Side-chain swaps in a nanobody against a mannitol phosphotransferase protein

The target is the mannitol-specific phosphotransferase enzyme IIA component from Actinomycetes.

Target sequence: MTATVLTTDRIVLDGTARTRDEAIAEGARLLEAAGAVTSEYHAAMLAREELTSTFMGNHLAIPHGTNDAKDAIKASAMTIVRYAEPIDWDGDPVRVVAAIAGKNGEHMSVLSALALVFSDEEAVERLLVAPDAETVLAMLGDVNDAVAE

Starting nanobody, numbered sequentially along the chain: QVQLVESGGGMVQPGGSLRLSCAASGFYFILYGMAWVRRAPGKGPEWVSTISGIGNKTYYADSVKGRFTISRDNAKNTLYLQMNSLKPEDTALYYCARDAEPFEASRGGDYAYWGQGTQVTVSS

The two are predicted to dock like this:
């Protein structure tokens, strides 16, 4: 059983948030609109971010809920929001926020795939100027294939 | 299951260099901070160095700063410790260790997973 974690309709290239918490809220709303989470997931994402930052380097943050938020997750999904101006993420600049909901631990493989792509500074620069969601999805490569059945 | 396998230890004269490797499997390597911890004969564990999952933050015990460099290759699931200007006091069994939770990079303390260790001996 294969889940599709990221689709072009879950990629937003003109995000509107200006703060860390607003960006987390924007991602939570997108996850909920996709039918992936209940409304309780937003608070779980904020709580998780307070424990340790989900900043991964190279303008990427990957907000997600703690393990005790499993009941708020209906299906595995990722959303990606890109920002024209950096968001201050506890002192680190973020222009891409990947909000993630993983069912049965599936989010770990998705997060790993995303982090590997974003460890390449040239790839990040290309993503930051990508013209459409299809280009971004192609650059993230096999992220959908990383989710286990 | 988490597996951590160290290699690269050996005998070296004072002032020499060694490079330790740790092959990791059974978990998503890039998501976890990794550490080197050493145990000298008759002593308890001593934290040596920590690196964050993506590799953008590194930390060192004062006793090794400027001589040791921690690094990781996330495409190869491998952690490294370059050890230069080795001293007899660096003689120890060196362990690769992983934090319990993703995105942590603990500086000292109890780690959830450990390798079997690789011996480093610095003597004339």
């Amino acid at each position: 059983m294969t889940a599709t974690v990221l689709t072009t309709d879950r990629i937003v290239l003109d995000g509107t948030a200006r703060t860390r918490d607003e960006a987390i809220a924007e991602g939570a709303r997108l996850l909920e609109a996709a039918g992936a989470v209940t409304s309780e997931y937003h608070a779980a994402m904020l709580a998780r971010e307070e424990l340790t930052s989900t900043f991964m380097g190279n303008h990427l943050a990957i907000p997600h809920g703690t393990n005790d938020a499993k009941d708020a997750i209906k299906a595995s999904a990722m959303t990606i929001v890109r920002y024209a101006e950096p968001i201050d993420w506890d002192g680190d600049p973020v222009r891409v926020v990947a909000a993630i909901a993983g069912k049965n631990g599936e989010h770990m493989s998705v997060l790993s795939a995303l982090a590997l792509v974003f460890s390449d500074e040239e790839a990040v620069e290309r993503l930051l100027v990508a013209p459409d969601a299809e280009t971004v999805l192609a650059m993230l490569g096999d992220v959908n294939d990383a989710v286990a059945e | 299951q988490v597996q951590l396998v160290e290699s690269g230890g050996g005998m070296v004269q004072p002032g020499g260099s060694l490079r330790l490797s740790c092959a990791a499997s059974g978990f998503y390597f890039i998501l976890y901070g990794m550490a080197w911890v050493r145990r000298a004969p008759g002593k308890g564990p001593e934290w040596v160095s920590t690196i964050s999952g993506i590799g953008n933050k590194t930390y060192y015990a004062d006793s090794v700063k400027g001589r040791f460099t921690i690094s990781r290759d996330n495409a190869k699931n491998t952690l490294y410790l370059q050890m230069n200007s080795l001293k007899p006091e660096d003689t120890a069994l060196y362990y690769c260790a992983r934090d319990a939770e993703p995105f942590e990079a603990s500086r000292g303390g109890d780690y959830a997973y450990w390798g079997q260790g690789t011996q480093v001996t610095v003597s004339s």

All structures and changes in binding here come from computer prediction, with nothing measured at the bench.

Q: Trial 1 makes the swaps Y28M/Y32L/I54L/F103L. In the binder's CDR1 loop, Y28 lies against target M108, S109 and S112, and Y32 against M108. I54 in CDR2 meets target M56, while F103 in CDR3 meets M56, I62, H64 and L111. How does the variant compare with the starting design, our incumbent?

A: It scores far below the incumbent and cannot be placed reliably on the target. Removing three aromatic rings may cost too much packing surface, but no single swap can be blamed.

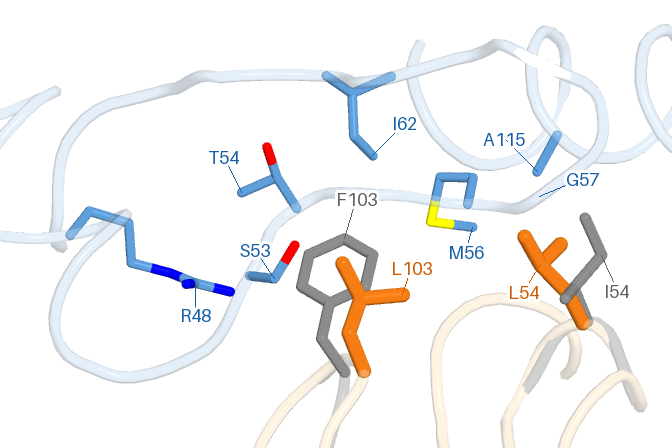
F103L and I54L laid onto the incumbent's pose, with old side chains gray, new ones orange and target residues, including M56, I62 and A115, blue. In every panel, a dashed line is a polar contact in that particular model; a bond that most other predictions lack is treated as absent in the text.

Q: Trial 2 is G55S/F103V. Binder G55, in CDR2, has no lasting partner, and F103 rests on target M56, I62, H64 and L111. What happens?

A: Predicted binding is stronger, and this becomes the incumbent. S55 grazes target M56, G57 and N58, while V103 brushes R48, T52, S53, F55 and M56. Binder I54 gains target A115, and E104 meets target F55, adding a hydrogen bond between their backbones. Binder L31 and P102 loosen from target M108. The smaller valine may let the loops settle differently, though serine could also contribute.

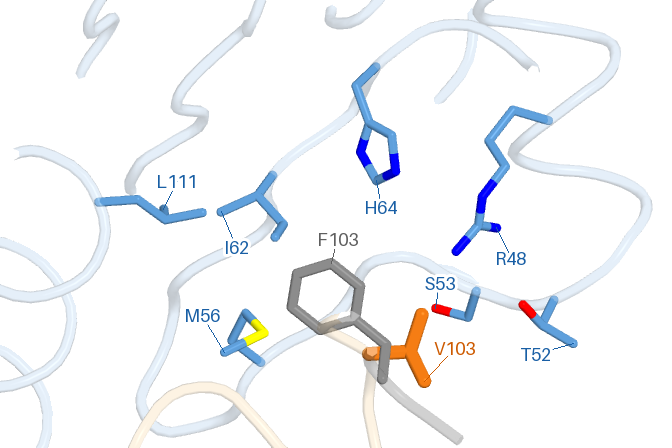
F103V among target residues including R48, M56, I62 and H64.

Q: Trial 3 pairs I30V/K57N. I30, in CDR1, sits against A115 and L116 on a target helix, and K57, in CDR2, just reaches target D92. Where does the pair land?

A: It comes out far behind in the prediction. V30 keeps both helix partners, while N57 skims target F55 instead of D92. Thinner hydrophobic packing or the loss of a positive charge near aspartate could be responsible.

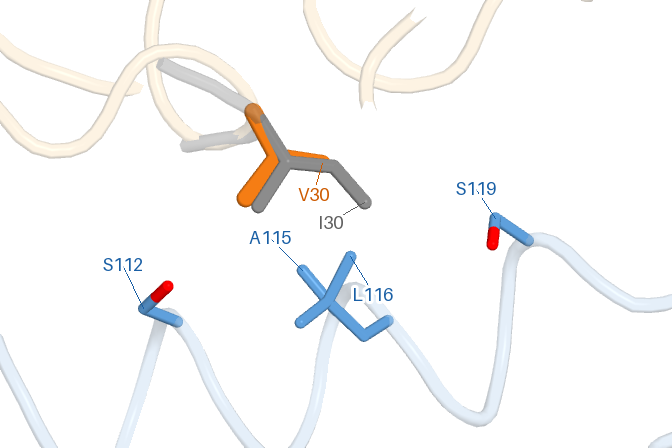
I30V beside target S112, A115, L116 and S119.

Q: Trial 4 introduces two glycines, S55G/E104G. S55 lightly touches the target loop from M56 to N58, and E104, in CDR3, holds target F55 through packing and a backbone hydrogen bond. What is the effect?

A: The variant scores below the incumbent. Neither glycine keeps a steady contact, and binder I54 loses target A115 and F118, although L31 gains target M108 and V103 gains T54 and M56. Glycine can still form backbone hydrogen bonds, so the loss may reflect floppier loops.

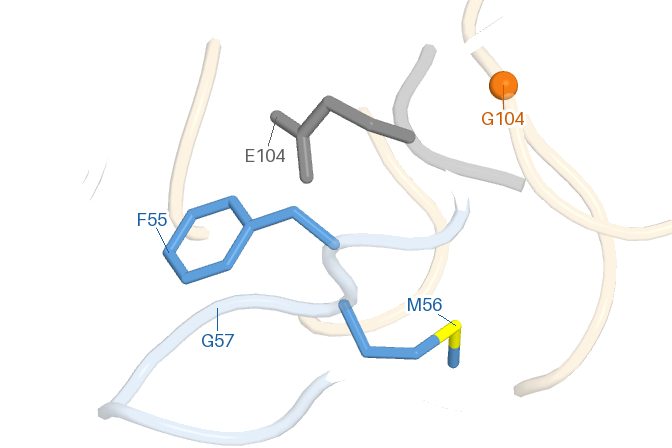
E104G near target F55, M56 and G57.

Q: Trial 5 is I54L/P102A. I54 spans target M56, G57, A115, F118 and S119, while P102, in CDR3, grazes R48, M56, I62 and M108. How does it fare?

A: Predicted binding is weaker. L54 lets go of target A115 and F118, A102 brushes only R48 and M108, and binder E104 loses target F55. New packing by binder L31, N56 and V103 does not compensate. Leucine branches farther from the backbone than isoleucine and may fit the helix less well, but losing the rigid proline could matter too.

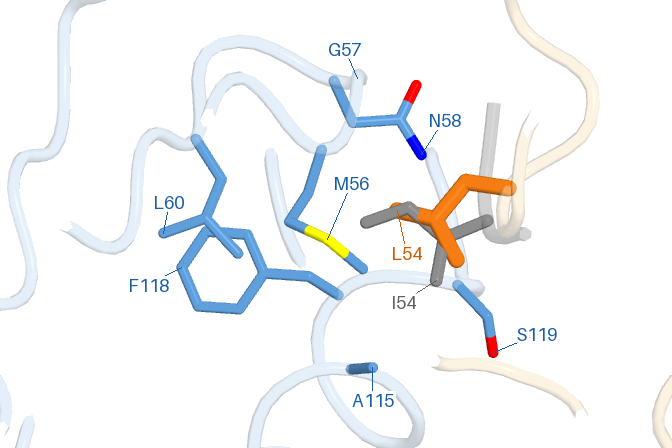
I54L among target residues including M56, A115, F118 and S119.

Q: Trial 6 combines N56T/A100G/P102I/D110E, the first in CDR2 and the rest in CDR3. Only P102 touches the target, faintly, at R48, M56, I62 and M108. Ahead or behind?

A: It comes out ahead in the prediction, and all four swaps join the incumbent. I102 leans on target H64, and its backbone hydrogen-bonds to R48. The other three new residues have no steady partners. Binder L31 regains target M108 and V103 settles against T54 and M56, while E104 loses target F55. A larger hydrophobic side chain, free of proline's ring constraint, plausibly helps, though its effect is not isolated.

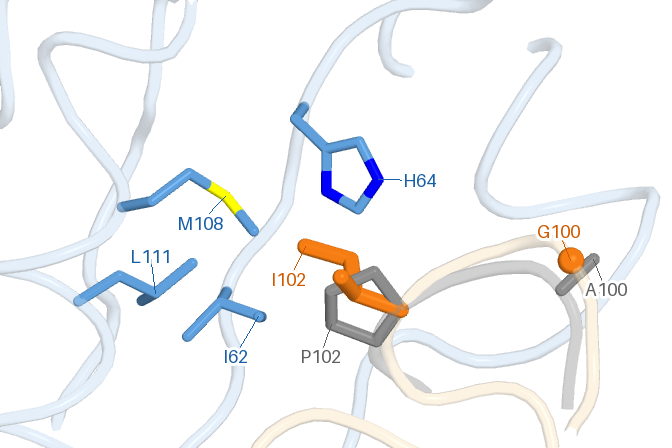
P102I and A100G with target I62, H64, M108 and L111.

Q: Trial 7 brings in aromatics with L31F/I54Y. L31, in CDR1, nestles against target M108, L111 and S112, and I54 against M56, A115, F118 and S119. What do the rings do?

A: Predicted binding is much weaker, with no dependable arrangement of the complex. One or both rings may be too bulky to lie against the target's helical surface.

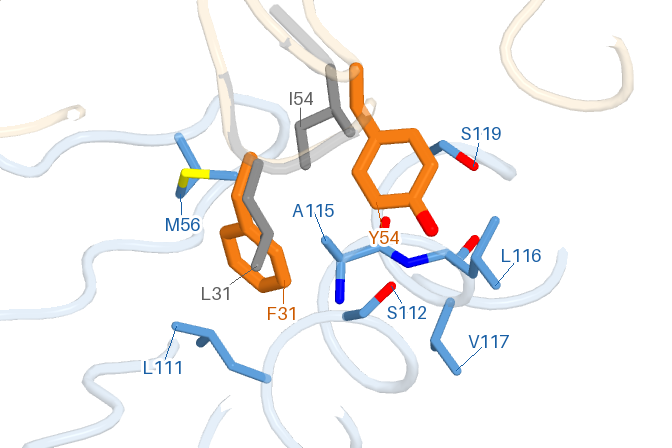
I54Y and L31F laid onto the incumbent's pose, near target M56, L111, S112 and A115.

Q: Trial 8 is Y28W/I54L/S55G/E101Q. Y28 covers target M108, S109 and S112, and I54 meets M56, A115, F118 and S119. Binder S55 now has no steady partner, and E101, in CDR3, just reaches target N67. How does this set score?

A: It falls far below the incumbent, and its placement is too uncertain to read contacts from. I54L and S55G each appeared in earlier losing sets, which casts suspicion on them without settling the cause.

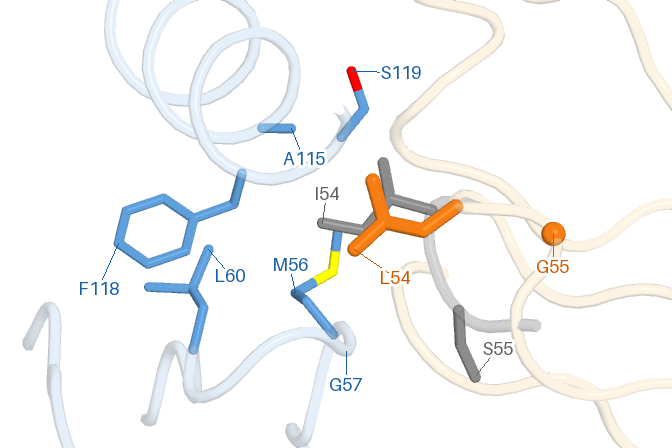
I54L and S55G laid onto the incumbent's pose, near target M56, G57, A115 and F118.

Q: Trial 9 makes one swap, I54S. The isoleucine bridges M56 in a target loop and A115, F118 and S119 in a helix. What follows?

A: The variant comes out far behind in the prediction. S54 keeps only target M56, and binder Y32 and I102 pick up target M108. A small polar side chain probably cannot fill this largely hydrophobic space.

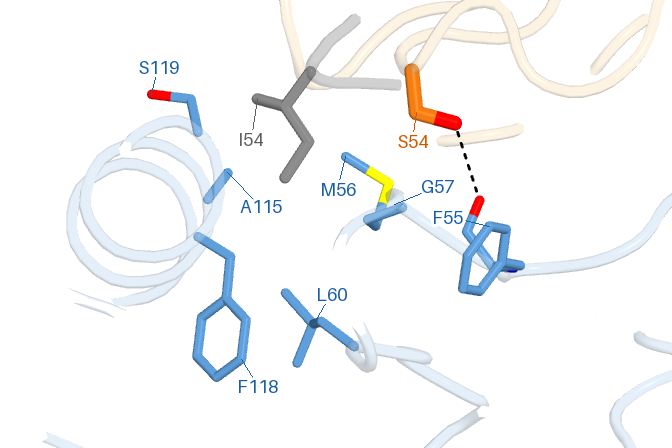
I54S among target residues including M56, A115, F118 and S119.

Q: Trial 10 is L31F/Y32R/I54V/V103L. L31 contacts target M108, L111 and S112, and Y32 grazes M108. I54 meets target M56, A115, F118 and S119, while V103 sits on T54, M56 and I62. Where does it rank?

A: It scores far below the incumbent, and no trustworthy pose emerges. Reshaping three hydrophobic contacts while adding a charge near methionine may spoil the fit, but the effects cannot be separated.

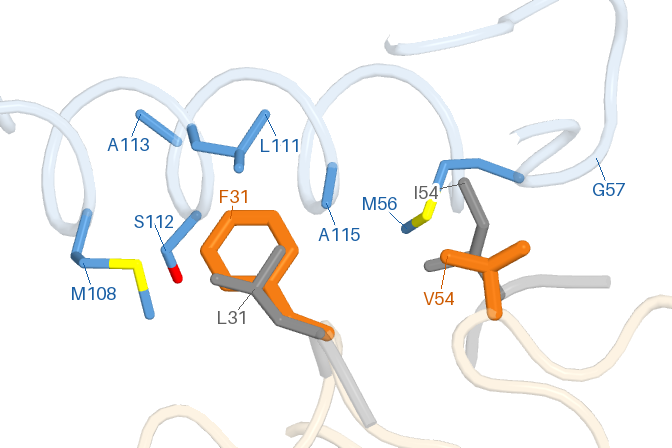
L31F and I54V laid onto the incumbent's pose, near target M56, M108, L111 and A115.

Q: Trial 11 tests Y28S alone. The tyrosine lies along target M108, S109 and S112. How does serine compare?

A: Predicted binding is weaker. S28 forms a hydrogen bond to target S112 but gives up the ring's packing. Broad coverage of the helix seems to be worth more than that polar link.

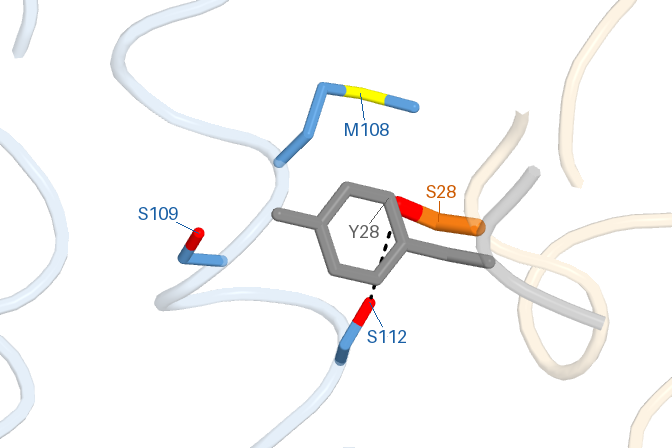
Y28S beside target M108, S109 and S112.

Q: Trial 12 combines Y28T/S55L/E101Q/V103Y. Y28 rests on target M108, S109 and S112, and S55 lacks a steady partner. E101 brushes target N67, and V103 meets T54, M56 and I62. What is the result?

A: The prediction puts it far behind, without a reliable binding position. Losing the ring at 28 probably hurts, as in trial 11, and tyrosine at 103 may crowd its site.

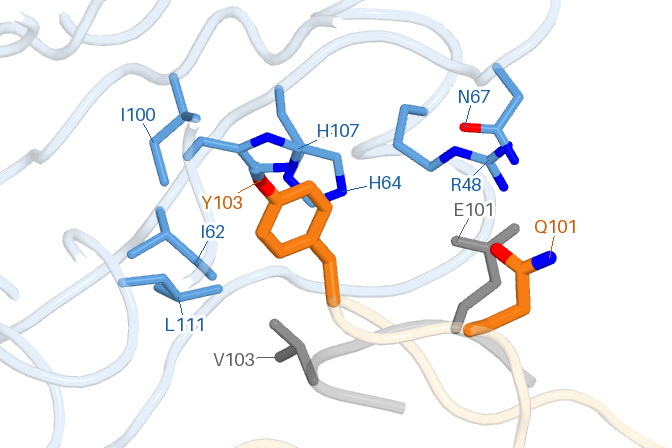
V103Y and E101Q with target residues including R48, I62, H64 and N67.

Q: Trial 13 is I30M. The isoleucine presses against target S112, A115 and L116. What does another hydrophobic residue do here?

A: It scores far below the incumbent. M30 keeps target A115 and L116 but loses S112, while binder Y32 gains target M108. These modest changes hardly explain so large a drop. Together with trial 3, the result suggests that isoleucine's particular size and shape matter.

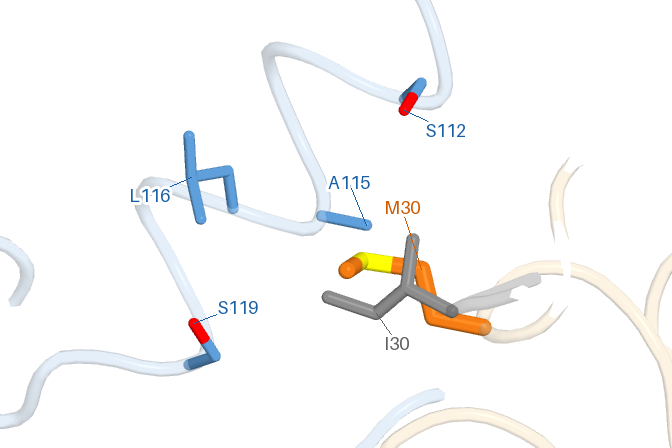
I30M beside target S112, A115, L116 and S119.

Q: Trial 14 makes T58I, at a CDR2 position with no lasting target contact. Does anything change?

A: Predicted binding is stronger, making this the incumbent. I58 has no steady partner either, but binder T56 now hydrogen-bonds to the backbone of target M56. Binder Y32 also gains target M108, and E104 gains target T52. The benefit looks indirect, perhaps through a shift in how CDR2 sits.

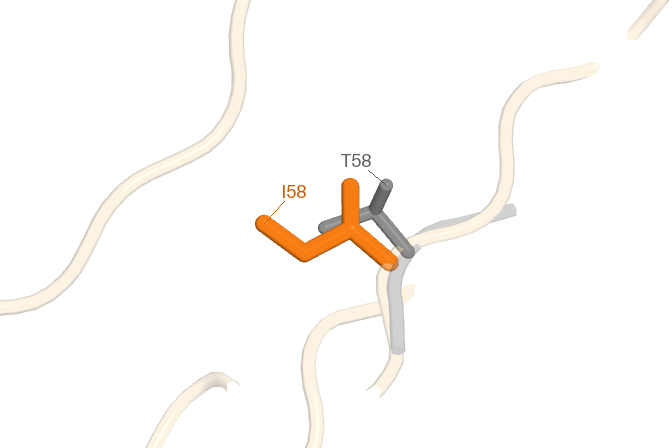
T58I, with no target residue close enough to be drawn.

Q: Trial 15, V103F, restores the starting residue. The valine touches target T54, M56 and I62. How does the ring fare in this setting?

A: It comes out behind in the prediction, so valine stays. F103 keeps only target M56. Binder I102 loses its hold on target R48 and H64, and Y32 loses M108. The ring probably displaces its neighbor, which supports a role for valine in trial 2.

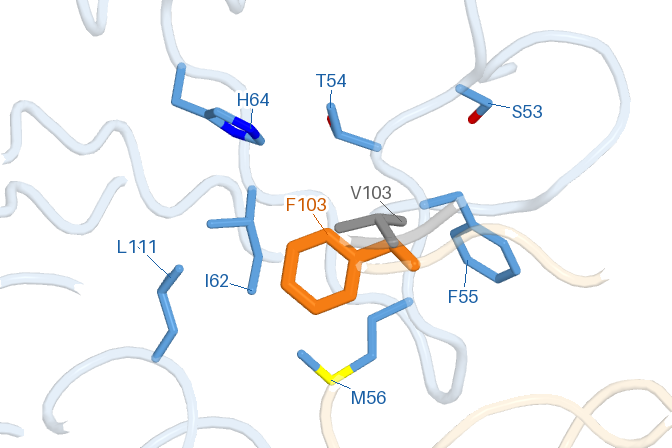
V103F among target residues including T54, M56, I62 and H64.

The best design is the incumbent from trial 14, carrying G55S/N56T/T58I/A100G/P102I/F103V/D110E. It scores far above the start, and its interface is predicted with moderate confidence.

Final sequence: QVQLVESGGGMVQPGGSLRLSCAASGFYFILYGMAWVRRAPGKGPEWVSTISGISTKIYYADSVKGRFTISRDNAKNTLYLQMNSLKPEDTALYYCARDGEIVEASRGGEYAYWGQGTQVTVSS

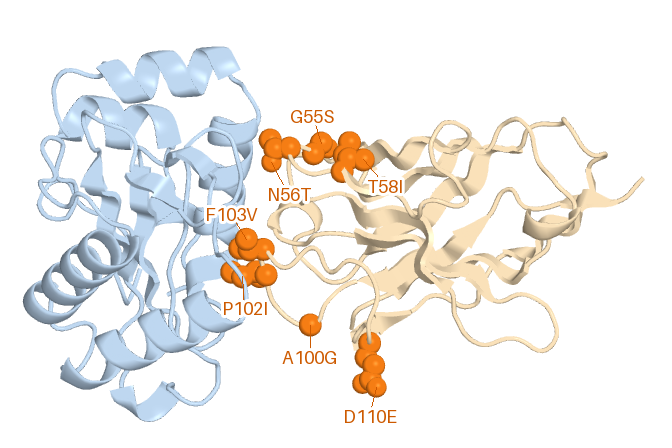
The whole final complex, with the target pale blue, the binder pale orange and side chains that differ from the start as orange spheres.

The predictions favor closely fitted hydrophobic side chains along the target's helical stretch from M108 to S119. On the binder, that means tyrosine at 28, isoleucine at 30 and isoleucine at 54, each supported by a single swap. Binder L31 and Y32 also cover target M108, though they were changed only in combinations.

In CDR3, the predictions favor compact valine at 103 against target T54, M56 and I62, beside an isoleucine at 102 that reaches H64 and R48. Isoleucine at binder 58 appears to help indirectly. Polar links complete the modelled interface, though none was tested alone: binder T56, E101 and E104 hydrogen-bond to target M56, N67 and T52 respectively, and binder K57 forms a salt bridge with target D92.

The predictions argue against serine at 28 or 54, methionine at 30 and phenylalanine at 103. Every variant that replaces I54 falls behind, so even similar side chains there deserve caution.